# Side-chain swaps in a minibinder for RNA polymerase subunit sigma-70

The binder covers a largely helical face of RNA polymerase subunit sigma-70, where a hydrophobic patch of methionines and leucines lies among glutamates, lysines and arginines. All structures and binding outcomes here come from computed predictions of the interface, not from measurement.

Target sequence: MTVKEFLNQAYLLDQRIKSDTLECEELRLMAETISSPGFEEHFNASRNTDAPYVRTLEKLMELEEKIMTEMSLLLEVKQQIREVISQVDKNEYQMVLKYRYIHNYSWPRIADMLNVDATTVQRWHNKAIGRMVLPKNCINLKIAMVCN

Starting binder, 93 residues: SRLQAALRARAEEIFAEAVASLDLDTPEEAEYLAALERAYRNALRVLDDPDPSPPTLVAGVMGFARVLGRGPREARRLSSEFIRFFAESFLND

Backbone model:
């Protein structure tokens, strides 16, 4: 696994959590619609055998567990990234790496926040990457997330 | 941490709104309140821990959201809001 692949794992998890959170909200709304409080709600005794409703609740539970796993992994990945970044010998390099890989800011925004041009940000980023050494126990999401 | 402080403040707001929406003269909602209070206190325990393990932090906070989601309509709406806030804060920290 390359240094860039290791650093990008936080972004990949970030995007997955965003997508899964939106799907979770959609499933909650779907569950509310299937169990609509219309006149059927109070005498719909067969609702507990309704395959679409049961399937929706099962998906919701599975997705909630997946989101919990993804968030736990993201905390661990970000902690490892922070530890590796702390070994970089210049504050400017550390700030570029943190803004990019912890906070997922765009290159133009990083340049604005650091009050330098985009060429300087890219140069600092390249130098910072070249000085990084991966930890022996670095997380690999391909191994940690088998079911996705 | 700043994440834990933000989550604690939001959880307090969400809990207060959920409680205000309950009809405590209804036995089912009174029973729900007891469960919600337990989940809220557990979430606070985790959020007040200066160094929680990642799985413990997430489980405690998501546990509160899950109990909200099993409640009446307003509590379910608040659950969705809290999960979105949690994910957003988590991703921006």
């Amino acid at each position: 696994m390359t240094v860039k692949e290791f650093l990008n794992q936080a972004y990949l998890l970030d995007q997955r959590i965003k997508s899964d959170t939106l799907e979770c909200e959609e499933l909650r709304l779907m569950a509310e619609t299937i169990s609509s409080p219309g006149f059927e709600e109070h005498f719909n005794a067969s609702r507990n055998t309704d395959a679409p409703y049961v399937r929706t609740l099962e998906k919701l539970m599975e997705l909630e567990e997946k989101i919990m796993t993804e968030m736990s992994l993201l905390l661990e990945v970000k902690q490892q990234i922070r530890e590796v970044i702390s070994q970089v010998d210049k504050n400017e390099y550390q700030m570029v790496l943190k803004y990019r890989y912890i906070h997922n800011y765009s290159w133009p925004r990083i340049a604005d926040m650091l009050n330098v041009d985009a060429t300087t940000v890219q140069r600092w980023h390249n130098k910072a990457i070249g000085r990084m050494v991966l930890p022996k126990n670095c997380i690999n999401l391909k191994i940690a997330m088998v079911c996705n | 941490s700043r994440l834990q402080a933000a989550l604690r403040a939001r959880a307090e707001e969400i809990f207060a709104e959920a409680v205000a929406s309950l009809d405590l003269d209804t036995p089912e909602e009174a029973e729900y309140l007891a469960a919600l209070e337990r989940a809220y206190r557990n979430a606070l325990r985790v959020l007040d821990d200066p160094d929680p393990s990642p799985p413990t932090l997430v489980a405690g906070v998501m546990g509160f959201a899950r109990v909200l989601g099993r409640g009446p309509r307003e509590a379910r709406r608040l659950s969705s809001e809290f999960i979105r806030f949690f994910a957003e804060s988590f991703l921006n920290d």

Helices 3 and 4 of the binder form the interface. Its Val58, Met62, Phe86 and Phe90 cover the hydrophobic patch, while several of its arginines pair with target glutamates. Every swap is made in the binder and compared with the template, meaning the best design so far.

## Trial 1: Pro55Arg

Binder Pro55, in helix 3, only grazes target Ser72 and Glu76. With Pro55Arg, the binder is predicted to bind about as well as before, so the template stays.

The arginine forms a salt bridge with target Glu76, and binder Ser80 meets target Arg28. However, binder Arg73 and Arg76 lose their bridges to target Glu32, so gains and losses may cancel.

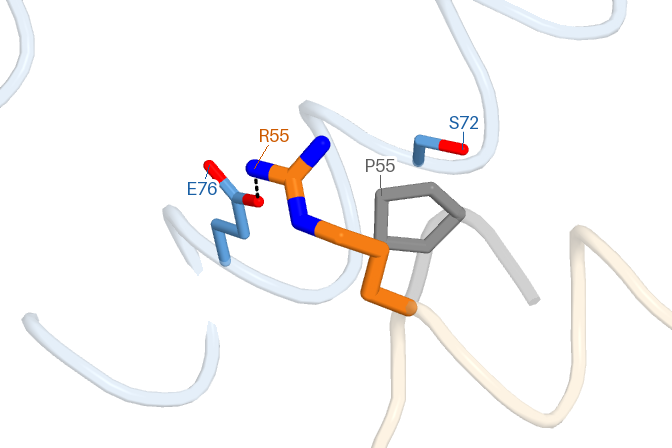
Pro55Arg beside target Ser72 and Glu76, with the old side chain gray, the new one orange and target residues blue. These views use one predicted model apiece and draw its polar contacts as dashes; the description keeps to bonds found in a majority of the models.

## Trial 2: Phe90Tyr and Leu91Thr

In binder helix 4, Phe90 rests against target Met71, Leu74 and Leu75, and Leu91 against target Asp14, Ile17 and Lys18. Once both swaps are made, the binder is expected to grip far more loosely than the template.

No reliable bound arrangement emerges. Each swap brings a hydroxyl that may be costly to bury without a partner, but their effects cannot be separated.

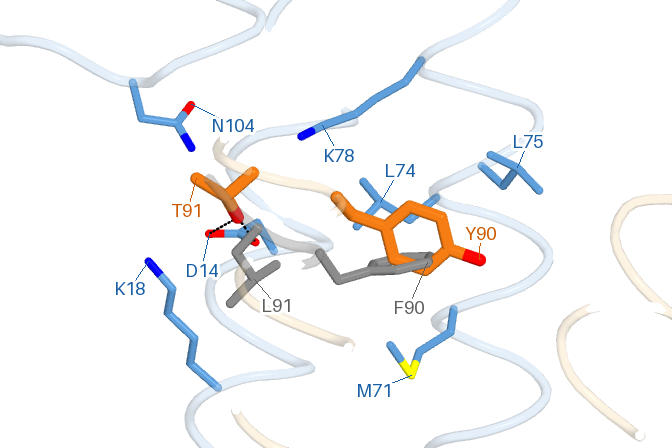
Phe90Tyr and Leu91Thr among target Asp14, Lys18, Met71, Leu74 and Leu75.

## Trial 3: Ala87Met

Binder Ala87, in helix 4, sits against target Thr21. By prediction, Ala87Met should lower affinity.

The complex is too uncertain to show new contacts. A long side chain plausibly lacks room where a methyl group fits.

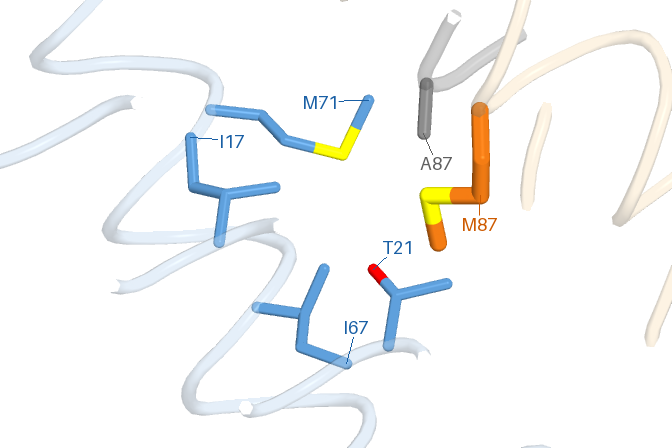
Ala87Met near target Ile17, Thr21, Ile67 and Met71.

## Trial 4: Leu91Val

Binder Leu91, which touches target Asp14, Ile17 and Lys18, now changes alone. For Leu91Val, predicted binding is much lower.

The binder has no dependable placement. Valine is hydrophobic too, but shorter, branched near the backbone and less suited to a helix, so shape may matter more here than greasiness.

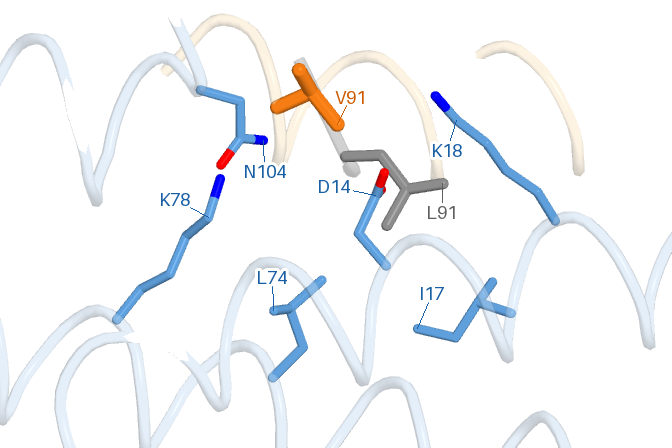
Leu91Val with target Asp14, Ile17, Lys18 and Lys78.

## Trial 5: Arg66Lys

Binder Arg66, in helix 3, forms a salt bridge with target Glu65. Following Arg66Lys, computed affinity is roughly maintained, and the template is unchanged.

Lysine keeps the positive charge and the bridge, consistent with a tolerant position. Binder Arg73 loses its bridge to target Glu32 at no evident cost.

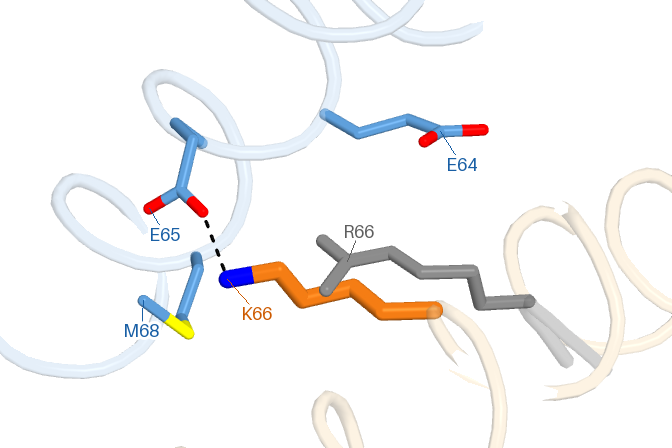
Arg66Lys facing target Glu64, Glu65 and Met68.

## Trial 6: Pro54Gln and Gly69Tyr

In binder helix 3, Pro54 lies against target Leu75 and Glu76, while Gly69 just brushes target Arg28. Modelled binding deteriorates sharply after these swaps.

The new contacts cannot be read reliably. Glutamine may forfeit proline's compact fit, or tyrosine may crowd a site that had no side chain.

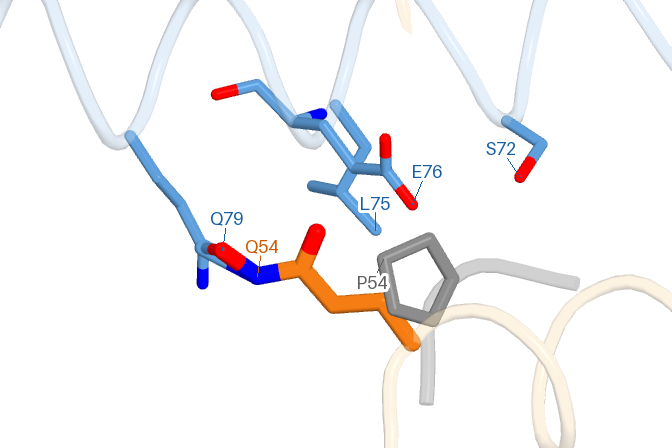
Pro54Gln near target Ser72, Leu75, Glu76 and Gln79.

## Trial 7: Ala87Asn and Asp93Phe

Binder Ala87 touches target Thr21, and Asp93, in the binder's terminal loop, skims target Lys78 and Arg82. Together the swaps are predicted to make it bind far worse.

The docking is uncertain. Crowding at binder position 87 and the loss of a negative charge near basic target residues are both possible causes.

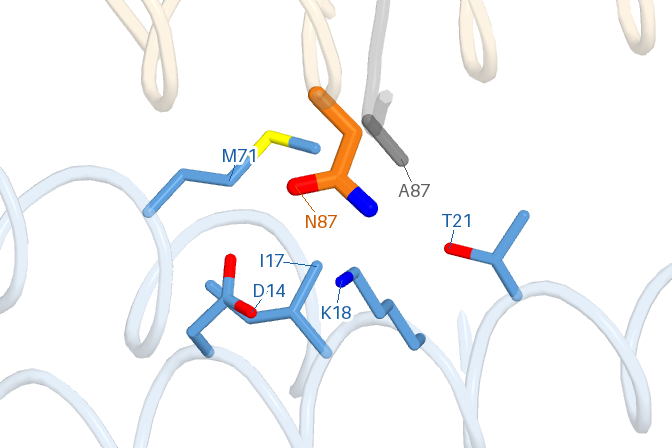
Ala87Asn among target Ile17, Lys18, Thr21 and Met71.

## Trial 8: Asp93Leu

Binder Asp93, in light contact with target Lys78 and Arg82, changes by itself. With Asp93Leu in place, the expected grip is looser than the template's.

No trustworthy complex results. Aspartate may help despite its slight contact, because opposite charges attract without close packing.

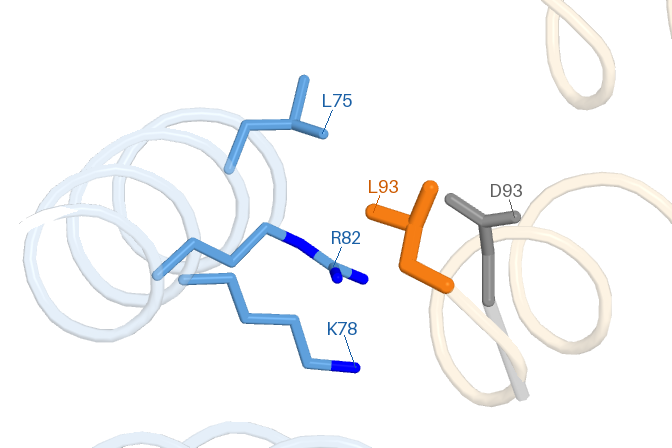
Asp93Leu beside target Leu75, Lys78 and Arg82.

## Trial 9: Pro55Lys and Arg66Met

Binder Pro55 lies at the edge of target Ser72 and Glu76, and binder Arg66 pairs with target Glu65. In the prediction, these swaps lower affinity greatly.

There is no settled arrangement to explain the drop. Methionine cannot form a salt bridge, but neither swap is tested alone, so the cause stays open.

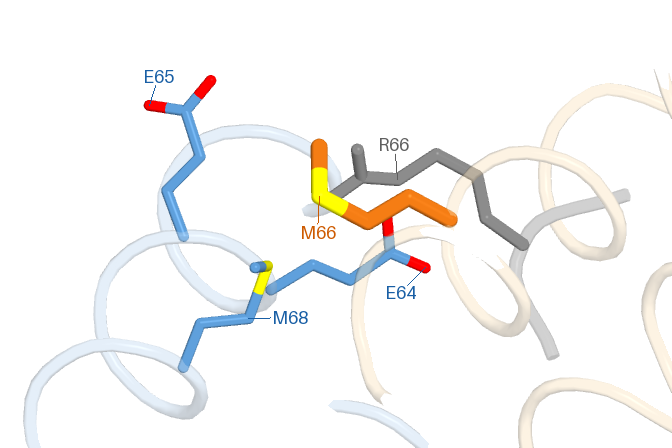
Arg66Met opposite target Glu64, Glu65 and Met68.

## Trial 10: Arg76Phe

Binder Arg76, in helix 4, leans on target Glu32 and forms a salt bridge with it. For Arg76Phe, predicted binding is higher, and this variant becomes the template.

The ring nestles against target Arg28, Ala31, Glu32 and Leu57, while binder Arg73 loses its bridge to target Glu32. In this background, broader nonpolar packing seems to outweigh the lost charge pairing.

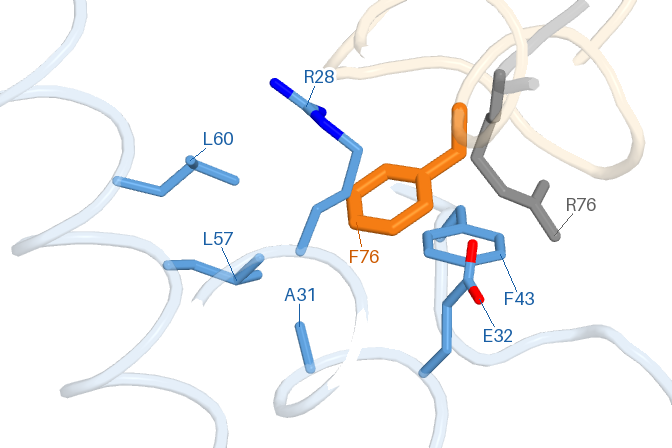
Arg76Phe among target Arg28, Ala31, Glu32 and Leu57.

## Trial 11: Pro55Arg and Leu91Ser

Binder Pro55 scarcely meets target Ser72 and Glu76, whereas binder Leu91 presses on target Asp14, Ile17 and Lys18. Following both swaps, computed affinity decreases steeply relative to the template.

The placement is unreliable. Pro55Arg alone is neutral on the starting design, which casts suspicion on serine in these surroundings, or on the combination.

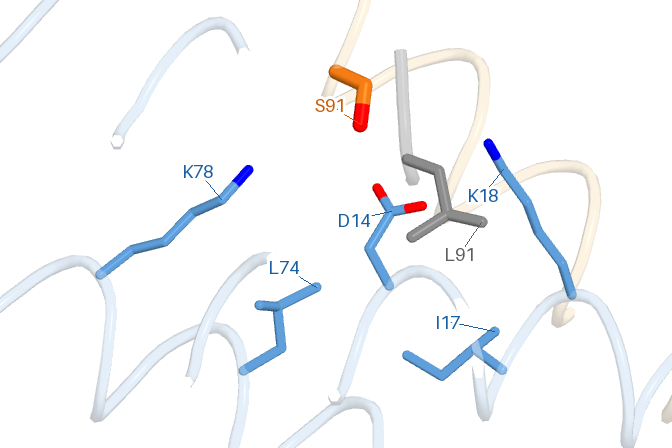
Leu91Ser, overlaid on the earlier design's pose, near target Asp14, Ile17, Lys18 and Lys78.

## Trial 12: Pro55Glu and Ala87Glu

Binder Pro55 grazes target Ser72 and Glu76, and binder Ala87 abuts target Thr21. After both become glutamate, modelled binding deteriorates severely.

Without a credible complex, the reasons are tentative. Binder Glu55 may repel target Glu76, and position 87 may again be short of room.

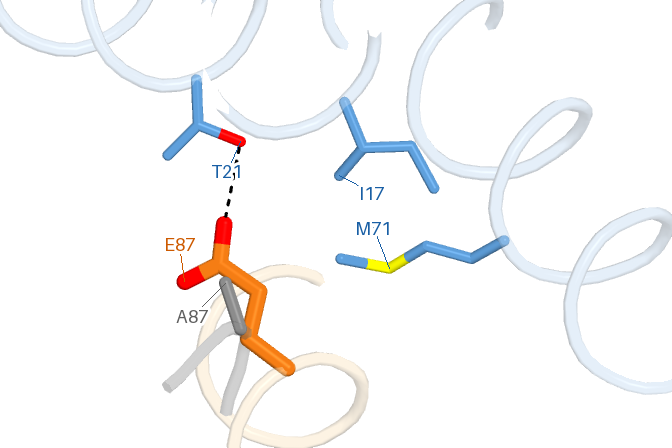
Ala87Glu near target Ile17, Thr21 and Met71.

## Trial 13: Phe90Leu and Leu91Ser

Binder Phe90 covers target Met71, Leu74 and Leu75, and binder Leu91 covers target Asp14, Ile17 and Lys18. The pair of swaps is predicted to make the binder bind far better, and both enter the template.

Binder Leu90 still meets target Met71 and Leu75, binder Ser91 hydrogen-bonds to target Asp14, and both make backbone hydrogen bonds to target Lys78. Packing shifts elsewhere too: binder Met62 trades target Glu64 for Met71, and binder Ala87 leaves target Thr21. Binder Ser80 loses a hydrogen bond to target Arg28.

The same serine is part of a large predicted loss in trial 11, so context appears decisive. A smaller neighbor may let the helix end settle where these hydrogen bonds can form, although Phe90Leu is never tested alone.

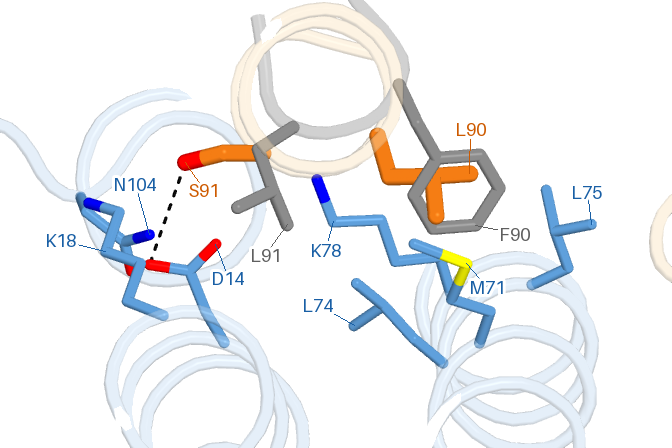
Phe90Leu and Leu91Ser with target Asp14, Met71, Leu75 and Lys78.

## Trial 14: Arg66Phe

Binder Arg66 now bridges to target Glu64 and Glu65 and lies along target Glu64 and Met68. Once Arg66Phe is made, the binder is expected to grip about as tightly as the template, which keeps its arginine.

The ring preserves the packing without the salt bridges. Those bridges may add little net benefit, as is common for charge pairs exposed to water.

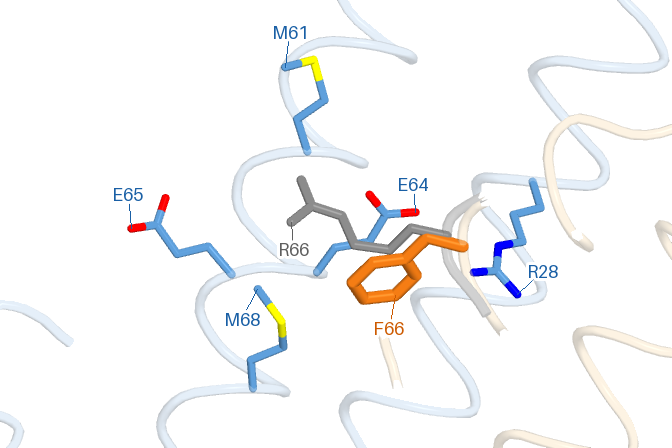
Arg66Phe beside target Met61, Glu64, Glu65 and Met68.

## Trial 15: Phe76His and Ile83Thr

In the template's helix 4, Phe76 rests on target Arg28 and Ile83 on target Thr21. By computation, these swaps should lower affinity greatly.

No clear binding mode appears. Both swaps make a packing residue smaller and more polar, and either could be responsible.

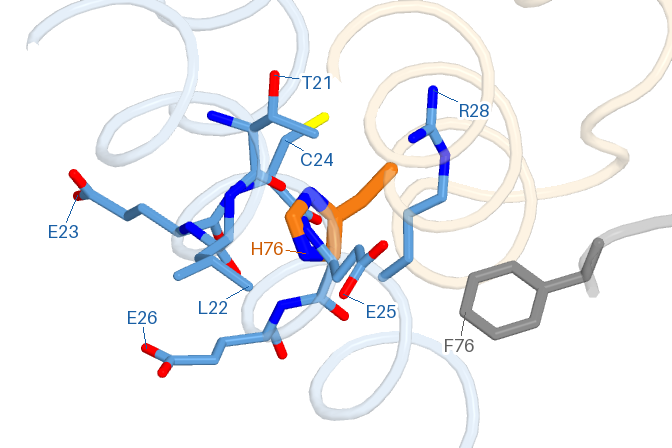
Phe76His, overlaid on the earlier design's pose, with target Thr21, Glu25 and Arg28.

## Trial 16: Phe76Arg and Glu88Leu

Binder Phe76 touches target Arg28, while binder Glu88, also in helix 4, has no consistent target contact. For this pair, predicted binding is higher, and both swaps are kept.

The restored arginine regains its packing and salt bridge with target Glu32, and binder Ser80 again hydrogen-bonds to target Arg28. Binder Arg73 lets go of target Glu32, and binder Ile83 of target Thr21. Binder Leu88 makes no lasting contact, so any contribution is probably indirect, perhaps through helix stability or reduced negative charge. Neither swap can take sole credit.

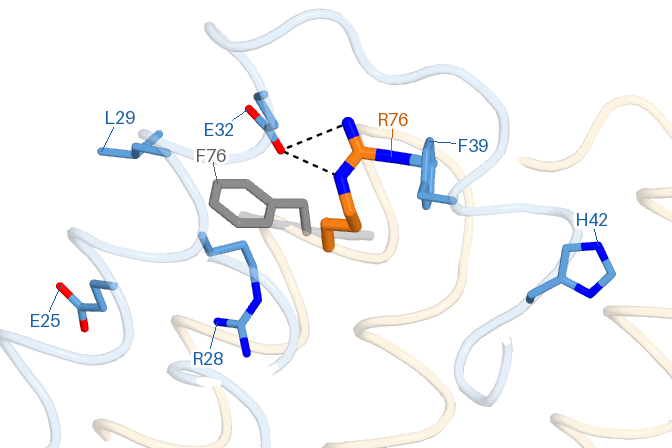
Phe76Arg near target Glu25, Arg28, Leu29 and Glu32.

## The resulting design: Glu88Leu, Phe90Leu and Leu91Ser

The trial 16 variant ranks best overall and is predicted to bind far better than the start.

Final binder: SRLQAALRARAEEIFAEAVASLDLDTPEEAEYLAALERAYRNALRVLDDPDPSPPTLVAGVMGFARVLGRGPREARRLSSEFIRFFALSLSND

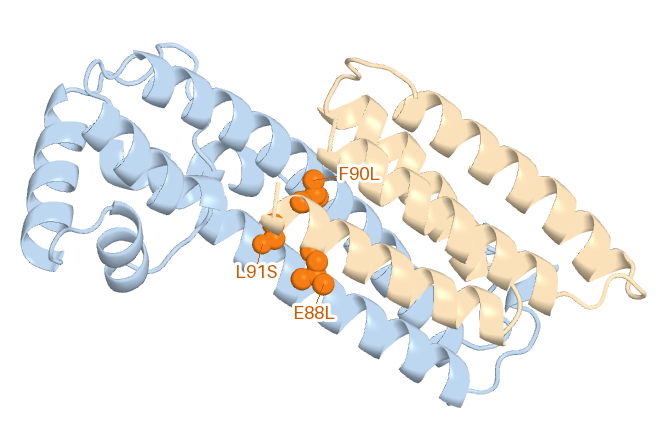
The whole complex, with the target pale blue, the binder pale orange, and the Glu88Leu, Phe90Leu and Leu91Ser side chains as orange spheres.

## What this target wants from a binder

The predictions favor a nonpolar center, with binder Pro54, Val58, Met62, Phe86 and Leu90 covering target Met68, Met71 and Leu75. At the binder's end, they favor Leu90 and Ser91 together, followed by an acidic Asp93, with hydrogen bonds reaching target Asp14, Lys78 and Arg82.

Around that center, binder Arg66, Arg76 and Arg84 pair with target glutamates, and binder Ser80 bonds to target Arg28. Charge appears negotiable at some of these sites: binder position 66 accepts lysine or phenylalanine, and position 76 can use arginine or phenylalanine, depending on the background.

The predictions argue against enlarging binder Ala87, making Asp93 hydrophobic, or shortening Leu91 while position 90 stays aromatic. Neighboring swaps are best judged together, since one substitution can accompany both a large predicted loss and a large predicted gain.